# Side-chain swaps in a minibinder for isoprenyl transferase

The target is isoprenyl transferase from Candidatus Uhrbacteria.

Target sequence: MKHLAIILDGNRRWARDHRLPSLEGHRRGYENLKTIGLAALERGVEYLSVFAFSTENWKRSQEEVGFLMELFLGALTRELDFFVEHDVRLRVVGRREGLSDKIVDAIDAAQAKTAGGKRGQINVCINYGGRAEIVDAMKKLATAGRDSDDIDETLVAASMWTVGIPEPDMIVRTGGERRLSGFLTWSGVYSELKFVDKYWPDFSVEDLEECLYDFEHRQRRFGE

Starting binder: QSSSEMSKILSAMLKIQISIVKALIEEAKEQGNDDMVEYLEEMLEVLEELLEGAEDGDDFEEAFEHIKIHAEYIRYAIRRLAQ

Here is the predicted structure of the unmutated complex.
């Protein structure tokens, strides 16, 4: 498994089930990302991508959106040393428009400070949408004045937000829903899909190992 | 006794949090902040469930931990409404 992608769903339902404030579910989900992220990289995963905030999530309440933005900012600033100490590269994938200048500056600084990490890379998808990614790539190509005869899958891939990241081998979604919600629409077209009923805060290292094992069995069984 | 006194203390703390959240709901309604009203009403439901459990003598360590966590989010709501 070179690239594992995860849709982190179920945080608020987890909190409600534990009689906690719904926004605490997001904080616990962030703590679990740190645990599972390191566990994945330790098990030979080179790239871990996580769907943290979609272009559709701006429709959520101002309280939830505001809380999530402060959580992202804290992760990229106050908690950045955690990733530095564990030799992890961070990359934030998504649209910059709509994010505060403070968050954009934190993204740039965090990416620069962690660029030398050797354990592997965590891609945090913030303000990400698969259709939005494709539209932005099309605008980039149109602005560059590319001849239609020069446009192919290689050029399109080079224009995507995910440029330089290999395609995901597997996309996992927690929380019981069985859809991708626009996650990695271009790059994930051939990915293995796995849907897990557990809420993200309950997703364990054992669950991660099961995903890795299942991927290896699919490859052998369907070796084509 | 000690166990009965602890149940009364935890219940009193939860009643205080419930009173604060009810006041914040009224403030949010006054501001026309429908999102905050919905958020606080959800929290109120959870706090009332916790109070019922504390009065029934549920795990005191767990109840105290819930009180601490809810206090953080009550403060968050206060900050948002003060804007």
């Amino acid at each position: 498994m070179k690239h594992l992608a995860i849709i982190l769903d179920g945080n608020r339902r987890w909190a409600r089930d534990h009689r906690l404030p719904s926004l605490e579910g997001h904080r616990r989900g962030y703590e679990n990302l740190k645990t599972i992220g390191l566990a994945a990289l330790e098990r030979g995963v080179e790239y871990l991508s996580v769907f943290a905030f979609s272009t559709e999530n701006w429709k959520r309440s101002q309280e939830e959106v505001g809380f999530l933005m402060e959580l992202f900012l804290g992760a990229l600033t106050r908690e950045l040393d955690f990733f530095v100490e564990h030799d992890v590269r961070l990359r934030v994938v998504g649209r910059r428009e709509g994010l505060s200048d403070k968050i954009v500056d934190a993204i740039d600084a965090a990416q620069a400070k962690t660029a030398g990490g050797k354990r592997g890379q965590i891609n945090v998808c913030i303000n990400y949408g698969g259709r939005a990614e494709i539209v932005d790539a099309m605008k980039k190509l149109a602005t560059a004045g590319r001849d239609s005869d020069d446009i192919d899958e290689t050029l399109v891939a080079a224009s995507m937000w995910t440029v330089g990241i290999p395609e995901p081998d597997m996309i996992v979604r927690t929380g019981g829903e069985r859809r991708l919600s626009g996650f990695l629409t271009w790059s994930g077209v051939y990915s293995e899909l796995k849907f897990v009923d557990k809420y993200w805060p309950d997703f364990s290292v054992e669950d991660l190992e099961e995903c890795l094992y299942d991927f290896e069995h699919r490859q052998r069984r369907f070796g084509e | 006794q000690s166990s009965s006194e602890m149940s009364k203390i935890l219940s009193a703390m939860l009643k205080i949090q419930i009173s604060i959240v009810k006041a914040l709901i009224e403030e949010a309604k006054e501001q026309g902040n429908d999102d905050m009203v919905e958020y606080l009403e959800e929290m109120l439901e959870v706090l009332e469930e916790l109070l019922e459990g504390a009065e029934d003598g549920d795990d005191f360590e767990e109840a105290f931990e819930h009180i601490k966590i809810h206090a953080e989010y009550i403060r968050y709501a206060i900050r948002r409404l003060a804007q």

All structures and binding outcomes here are computed predictions, not measurements.

1. Q: I'm tempted to drop H66Q from the panel. Would that mean missing a better predicted binder? A: Yes, keep it; it is predicted to bind better. In the binder's third helix, H66 hydrogen-bonds to the backbone of target H18 and rests against target R19 and L20. Glutamine keeps the hydrogen bond and the L20 contact but leaves R19, whose salt bridge passes from binder E62 to D58. A flexible amide may fit this backbone site more easily than a ring. This variant becomes the template, the best design so far and the base for further swaps.

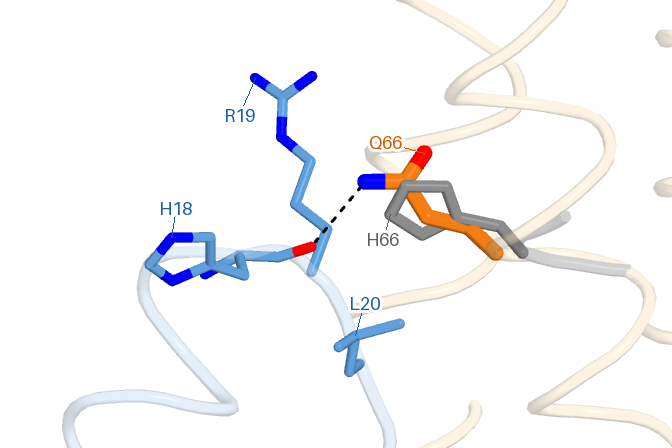
H66Q beside target H18, R19 and L20, with the old side chain gray, the new one orange and target residues blue. Each close-up shows one of several predicted models, with close polar atoms joined by dashes; the discussion ignores those that don't recur across predictions.

2. Q: Does M36L weaken predicted binding? A: No, binding looks unaffected in the model. In the second helix, either side chain lies against target E63. The variant adds a backbone hydrogen bond from position 36 to E63 and brings binder Y39 against it too, with no clear benefit. The template keeps M36.

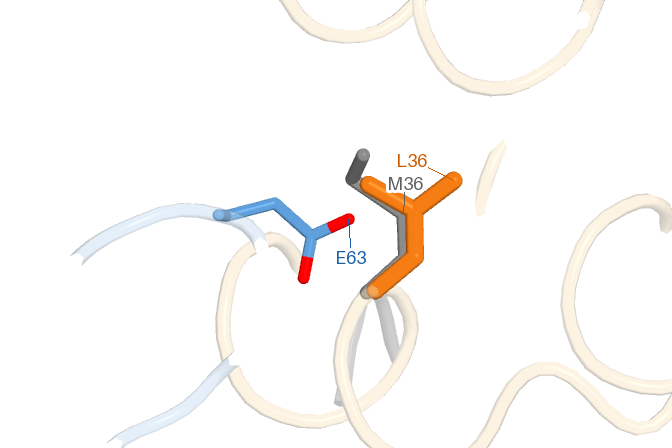
M36L with target E63.

3. Q: Does H70A sacrifice predicted binding strength? A: Yes, a great deal of it. H70, in the third helix, sits against target L20 and P21, and with alanine there the model cannot place the binder reliably. A methyl group is probably too small to cover this nonpolar stretch of loop. H70 stays.

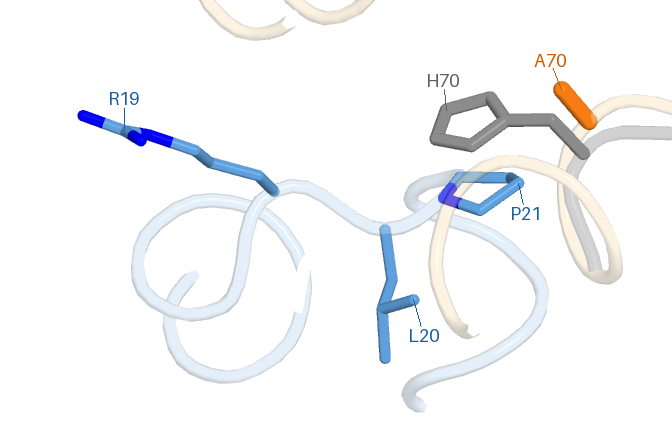
H70A laid onto the earlier design's pose, with target R19, L20 and P21.

4. Q: What does Q66E do to the binder's predicted affinity for the target? A: It lowers it. Glutamate still touches target L20 and gains a salt bridge with target R19, but the hydrogen bond to the backbone of target H18 disappears. Histidine and glutamine can both donate a hydrogen bond, while charged glutamate cannot, which suggests that a donor matters more here than an ion pair. Q66 remains.

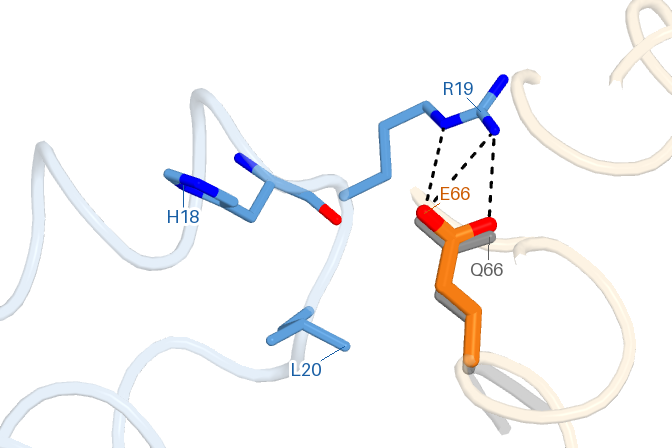
Q66E with target H18, R19 and L20.

5. Q: Could you say whether, after D35G, the binder is expected to attach better than before? A: Yes, it attaches better in the model. D35, in the second helix, touches target S61 and hydrogen-bonds to the backbone of target Q62, but it also puts a negative charge near target E63. Glycine only grazes S61 and E63. Binder N33 gains a hydrogen bond to E63, while binder D58 loses its bridge to target R19. Relief from charge repulsion probably outweighs the lost contacts. The template is now H66Q/D35G.

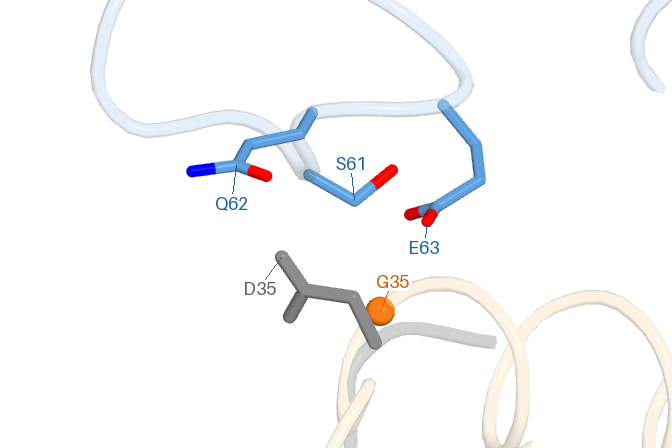
D35G with target S61, Q62 and E63.

6. Q: Suppose I drop H70N from the panel. Would I miss a better predicted binder? A: No, drop it; predicted binding declines steeply. Asparagine still reaches target P21 but loses histidine's contact with target L20. Taken with the alanine variant, this suggests that position 70 needs enough surface to cover both. The template is unchanged.

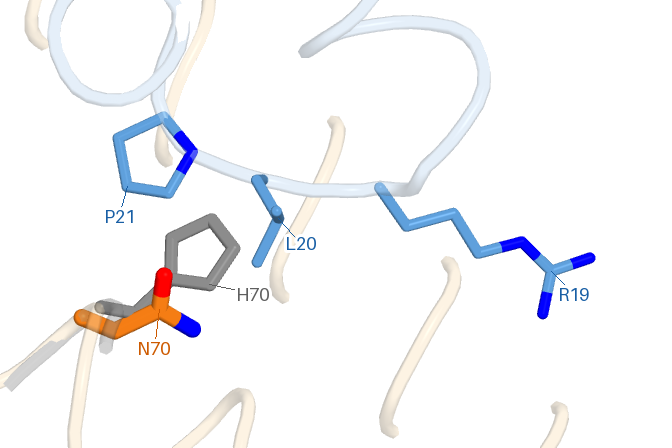
H70N with target R19, L20 and P21.

7. Q: Does R80H weaken binding in the model? A: No, predicted binding is about the same. Near the end of the third helix, R80 only brushes target Q62 and G66, and histidine makes no lasting contact with the target. There seems to be little to lose here in this template, which keeps R80.

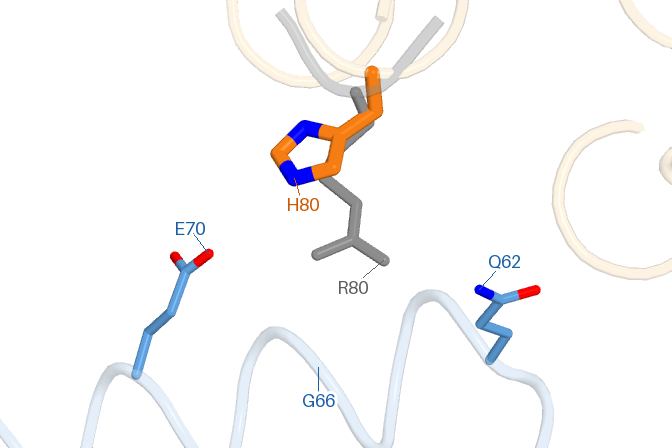
R80H with target Q62, G66 and E70.

8. Q: Is G53D expected to sacrifice binding strength? A: No, predicted strength is preserved. G53, in the second helix, has no regular partner on the target. Aspartate forms a salt bridge with target R19, and binder M43 settles against target P21. Binder E49 can already pair with R19, so another acid may add little. The swap is not carried forward.

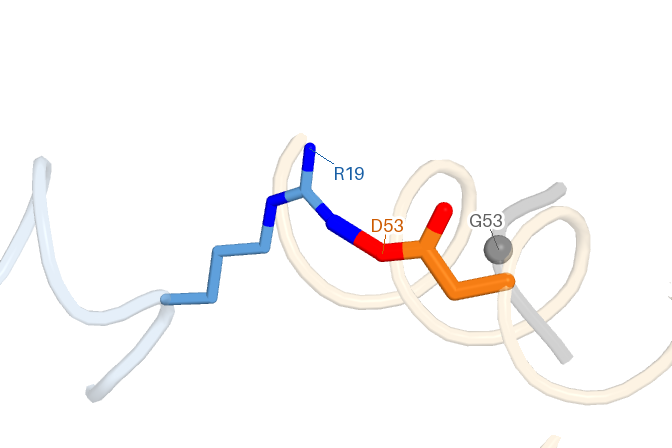
G53D with target R19.

9. Q: What does Y73W do to computed affinity? A: Nothing meaningful; it holds steady in the model. From the third helix, Y73 lies against target P21, L23, E24 and F67 and hydrogen-bonds to E24. Tryptophan does all of this and also reaches target R27. Around it, binder Y39 and M43 replace I69 against P21, and target E63 trades hydrogen bonds with binder N33 and M36 for a salt bridge with binder R80. Either aromatic side chain seems to suit this patch, and Y73 stays.

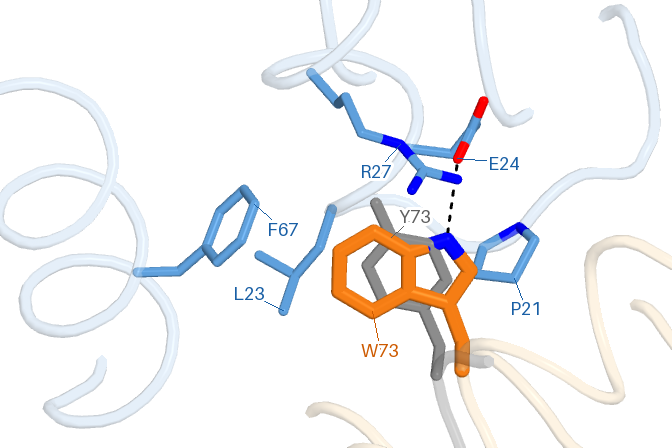
Y73W with target P21, L23, E24, R27 and F67.

10. Q: After L50E, is the binder predicted to attach better than before? A: No, it attaches far less well in the model. L50, in the second helix, leans on target R19. Glutamate also touches R19 but forms no salt bridge with it. Elsewhere, target E63 gains a bridge to binder R80 and loses its hydrogen bond to the backbone of binder M36. Leucine may suit the nonpolar stem of arginine, or help hold the binder's helices together, in a way that a charged group cannot. L50 is retained.

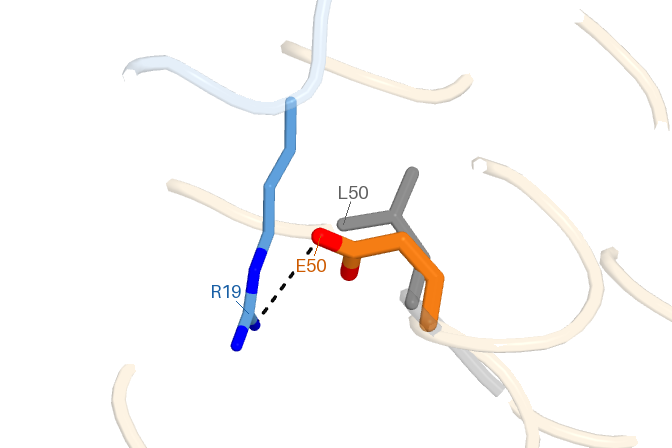
L50E with target R19.

11. Q: I'm tempted to leave out L50F. Would that mean missing a better predicted binder? A: No, leave it out; predicted binding falls sharply. Phenylalanine keeps leucine's contact with target R19, but binder E42 loses its links to target R12 and S22, and binder N33 loses its hydrogen bond to target E63. A new salt bridge joins binder R79 to target E70. The bulky ring may shift the helix, so position 50 seems to need leucine's shape as well as its nonpolar character. The template stands.

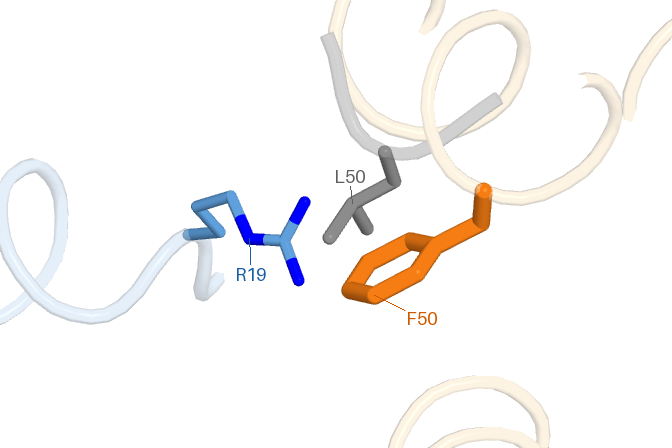
L50F with target R19.

12. Q: Does Y39D weaken predicted binding? A: Yes, it does. Y39, in the second helix, rests on target L23. Aspartate gives that up for a salt bridge with target R12 and a hydrogen bond to target S61. It also sits near the like-charged target E63, which loses its hydrogen bond to the backbone of binder M36. The new polar contacts apparently cannot make up for lost packing and added repulsion, and the swap is set aside.

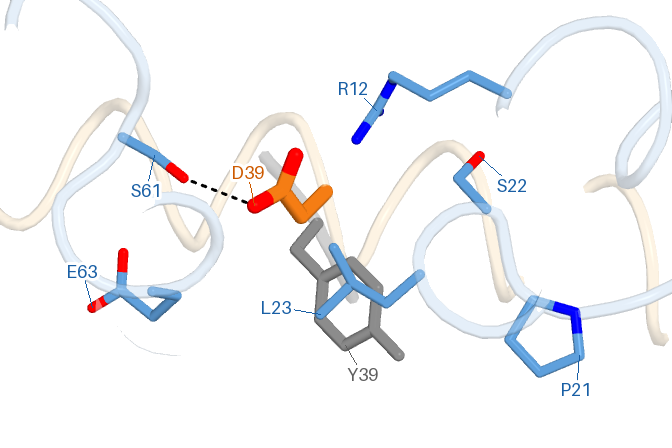
Y39D with target R12, P21, S22, L23, S61 and E63.

13. Q: Does H70W sacrifice binding strength in the model? A: Yes, predicted strength drops, though less than with alanine or asparagine. Tryptophan covers target L20 and P21 as histidine does, and also touches target R19 and hydrogen-bonds to its backbone. At target E63, binder Y39 moves in and the hydrogen bond from binder N33 is lost. These contacts do not clearly explain the decline, though the larger ring may fit awkwardly. The template keeps H70.

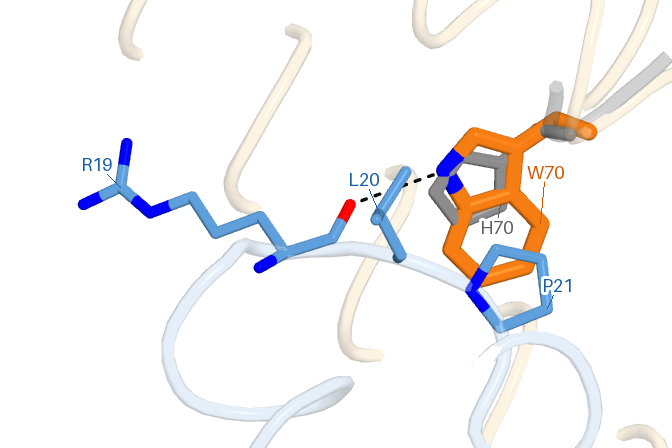
H70W with target R19, L20 and P21.

14. Q: What does E49R do to predicted affinity? A: It lowers it. From the second helix, E49 forms salt bridges with target R16 and R19. Arginine loses both and scarcely reaches R19, which picks up binder D58 instead. A positive charge is probably unwelcome beside these arginines, and E49 stays.

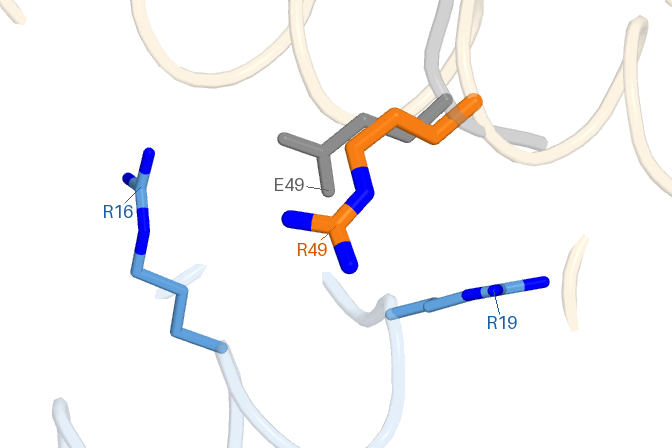
E49R with target R16 and R19.

15. Q: Could you say whether Y39F leaves the binder attaching better in the model? A: Yes, it is predicted to attach better. Without tyrosine's hydroxyl, the ring keeps its contact with target L23 and adds target P21, which binder M43 now touches too. Binder D58 pairs with target R19, and binder Y76 hydrogen-bonds to target E63 as the backbone of binder M36 lets go. A wholly nonpolar ring likely sits more comfortably against proline and leucine. The swap joins the template.

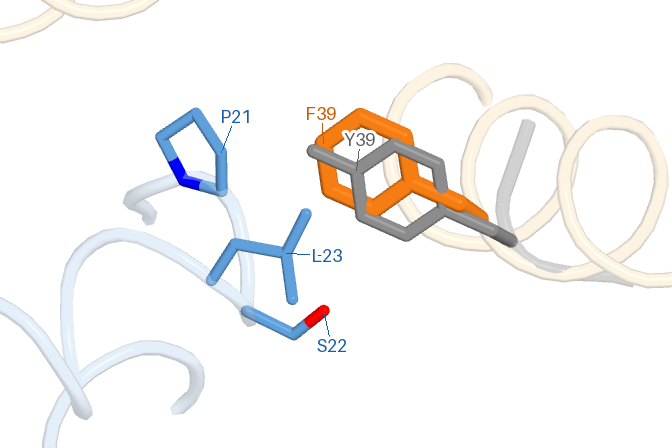
Y39F with target P21, S22 and L23.

The best design overall is H66Q/D35G/Y39F. It is predicted to bind far better than the starting binder, and its interface is modelled with confidence.

Final binder: QSSSEMSKILSAMLKIQISIVKALIEEAKEQGNDGMVEFLEEMLEVLEELLEGAEDGDDFEEAFEQIKIHAEYIRYAIRRLAQ

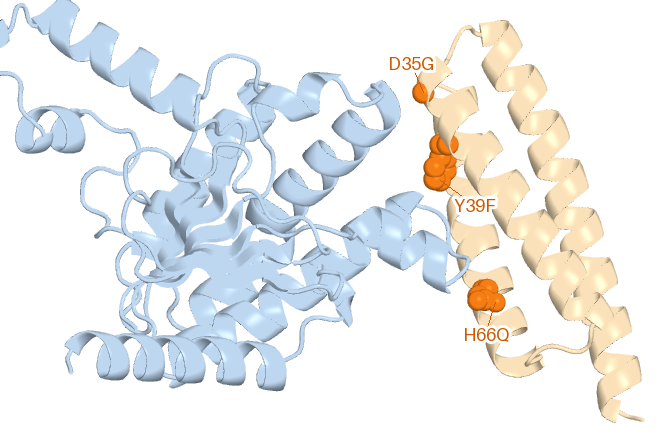
The whole final complex, with the target pale blue, the binder pale orange and the side chains that differ from the start as orange spheres.

The predictions favor a binder that covers the target's L20, P21, L23 and F67 with well-fitted rings. That means phenylalanine at binder position 39, histidine at 70, and tyrosine or tryptophan at 73. Binder M43, I69 and Y76 complete this surface in the model, though none was varied.

Around that patch, the predictions favor glutamine at binder position 66 to hydrogen-bond with the backbone of target H18, leucine at 50 against target R19, and glutamate at 49 facing target R16. Near target E63, glycine is preferred to aspartate at binder position 35. The swaps tried at binder positions 36, 53 and 80 make little computed difference.

The predictions argue against acids at binder positions 35, 39, 50 and 66, arginine at 49, a bulky ring at 50, and either shrinking or enlarging H70. An added salt bridge alone is a poor guide here, especially when it costs nonpolar packing or a backbone hydrogen bond.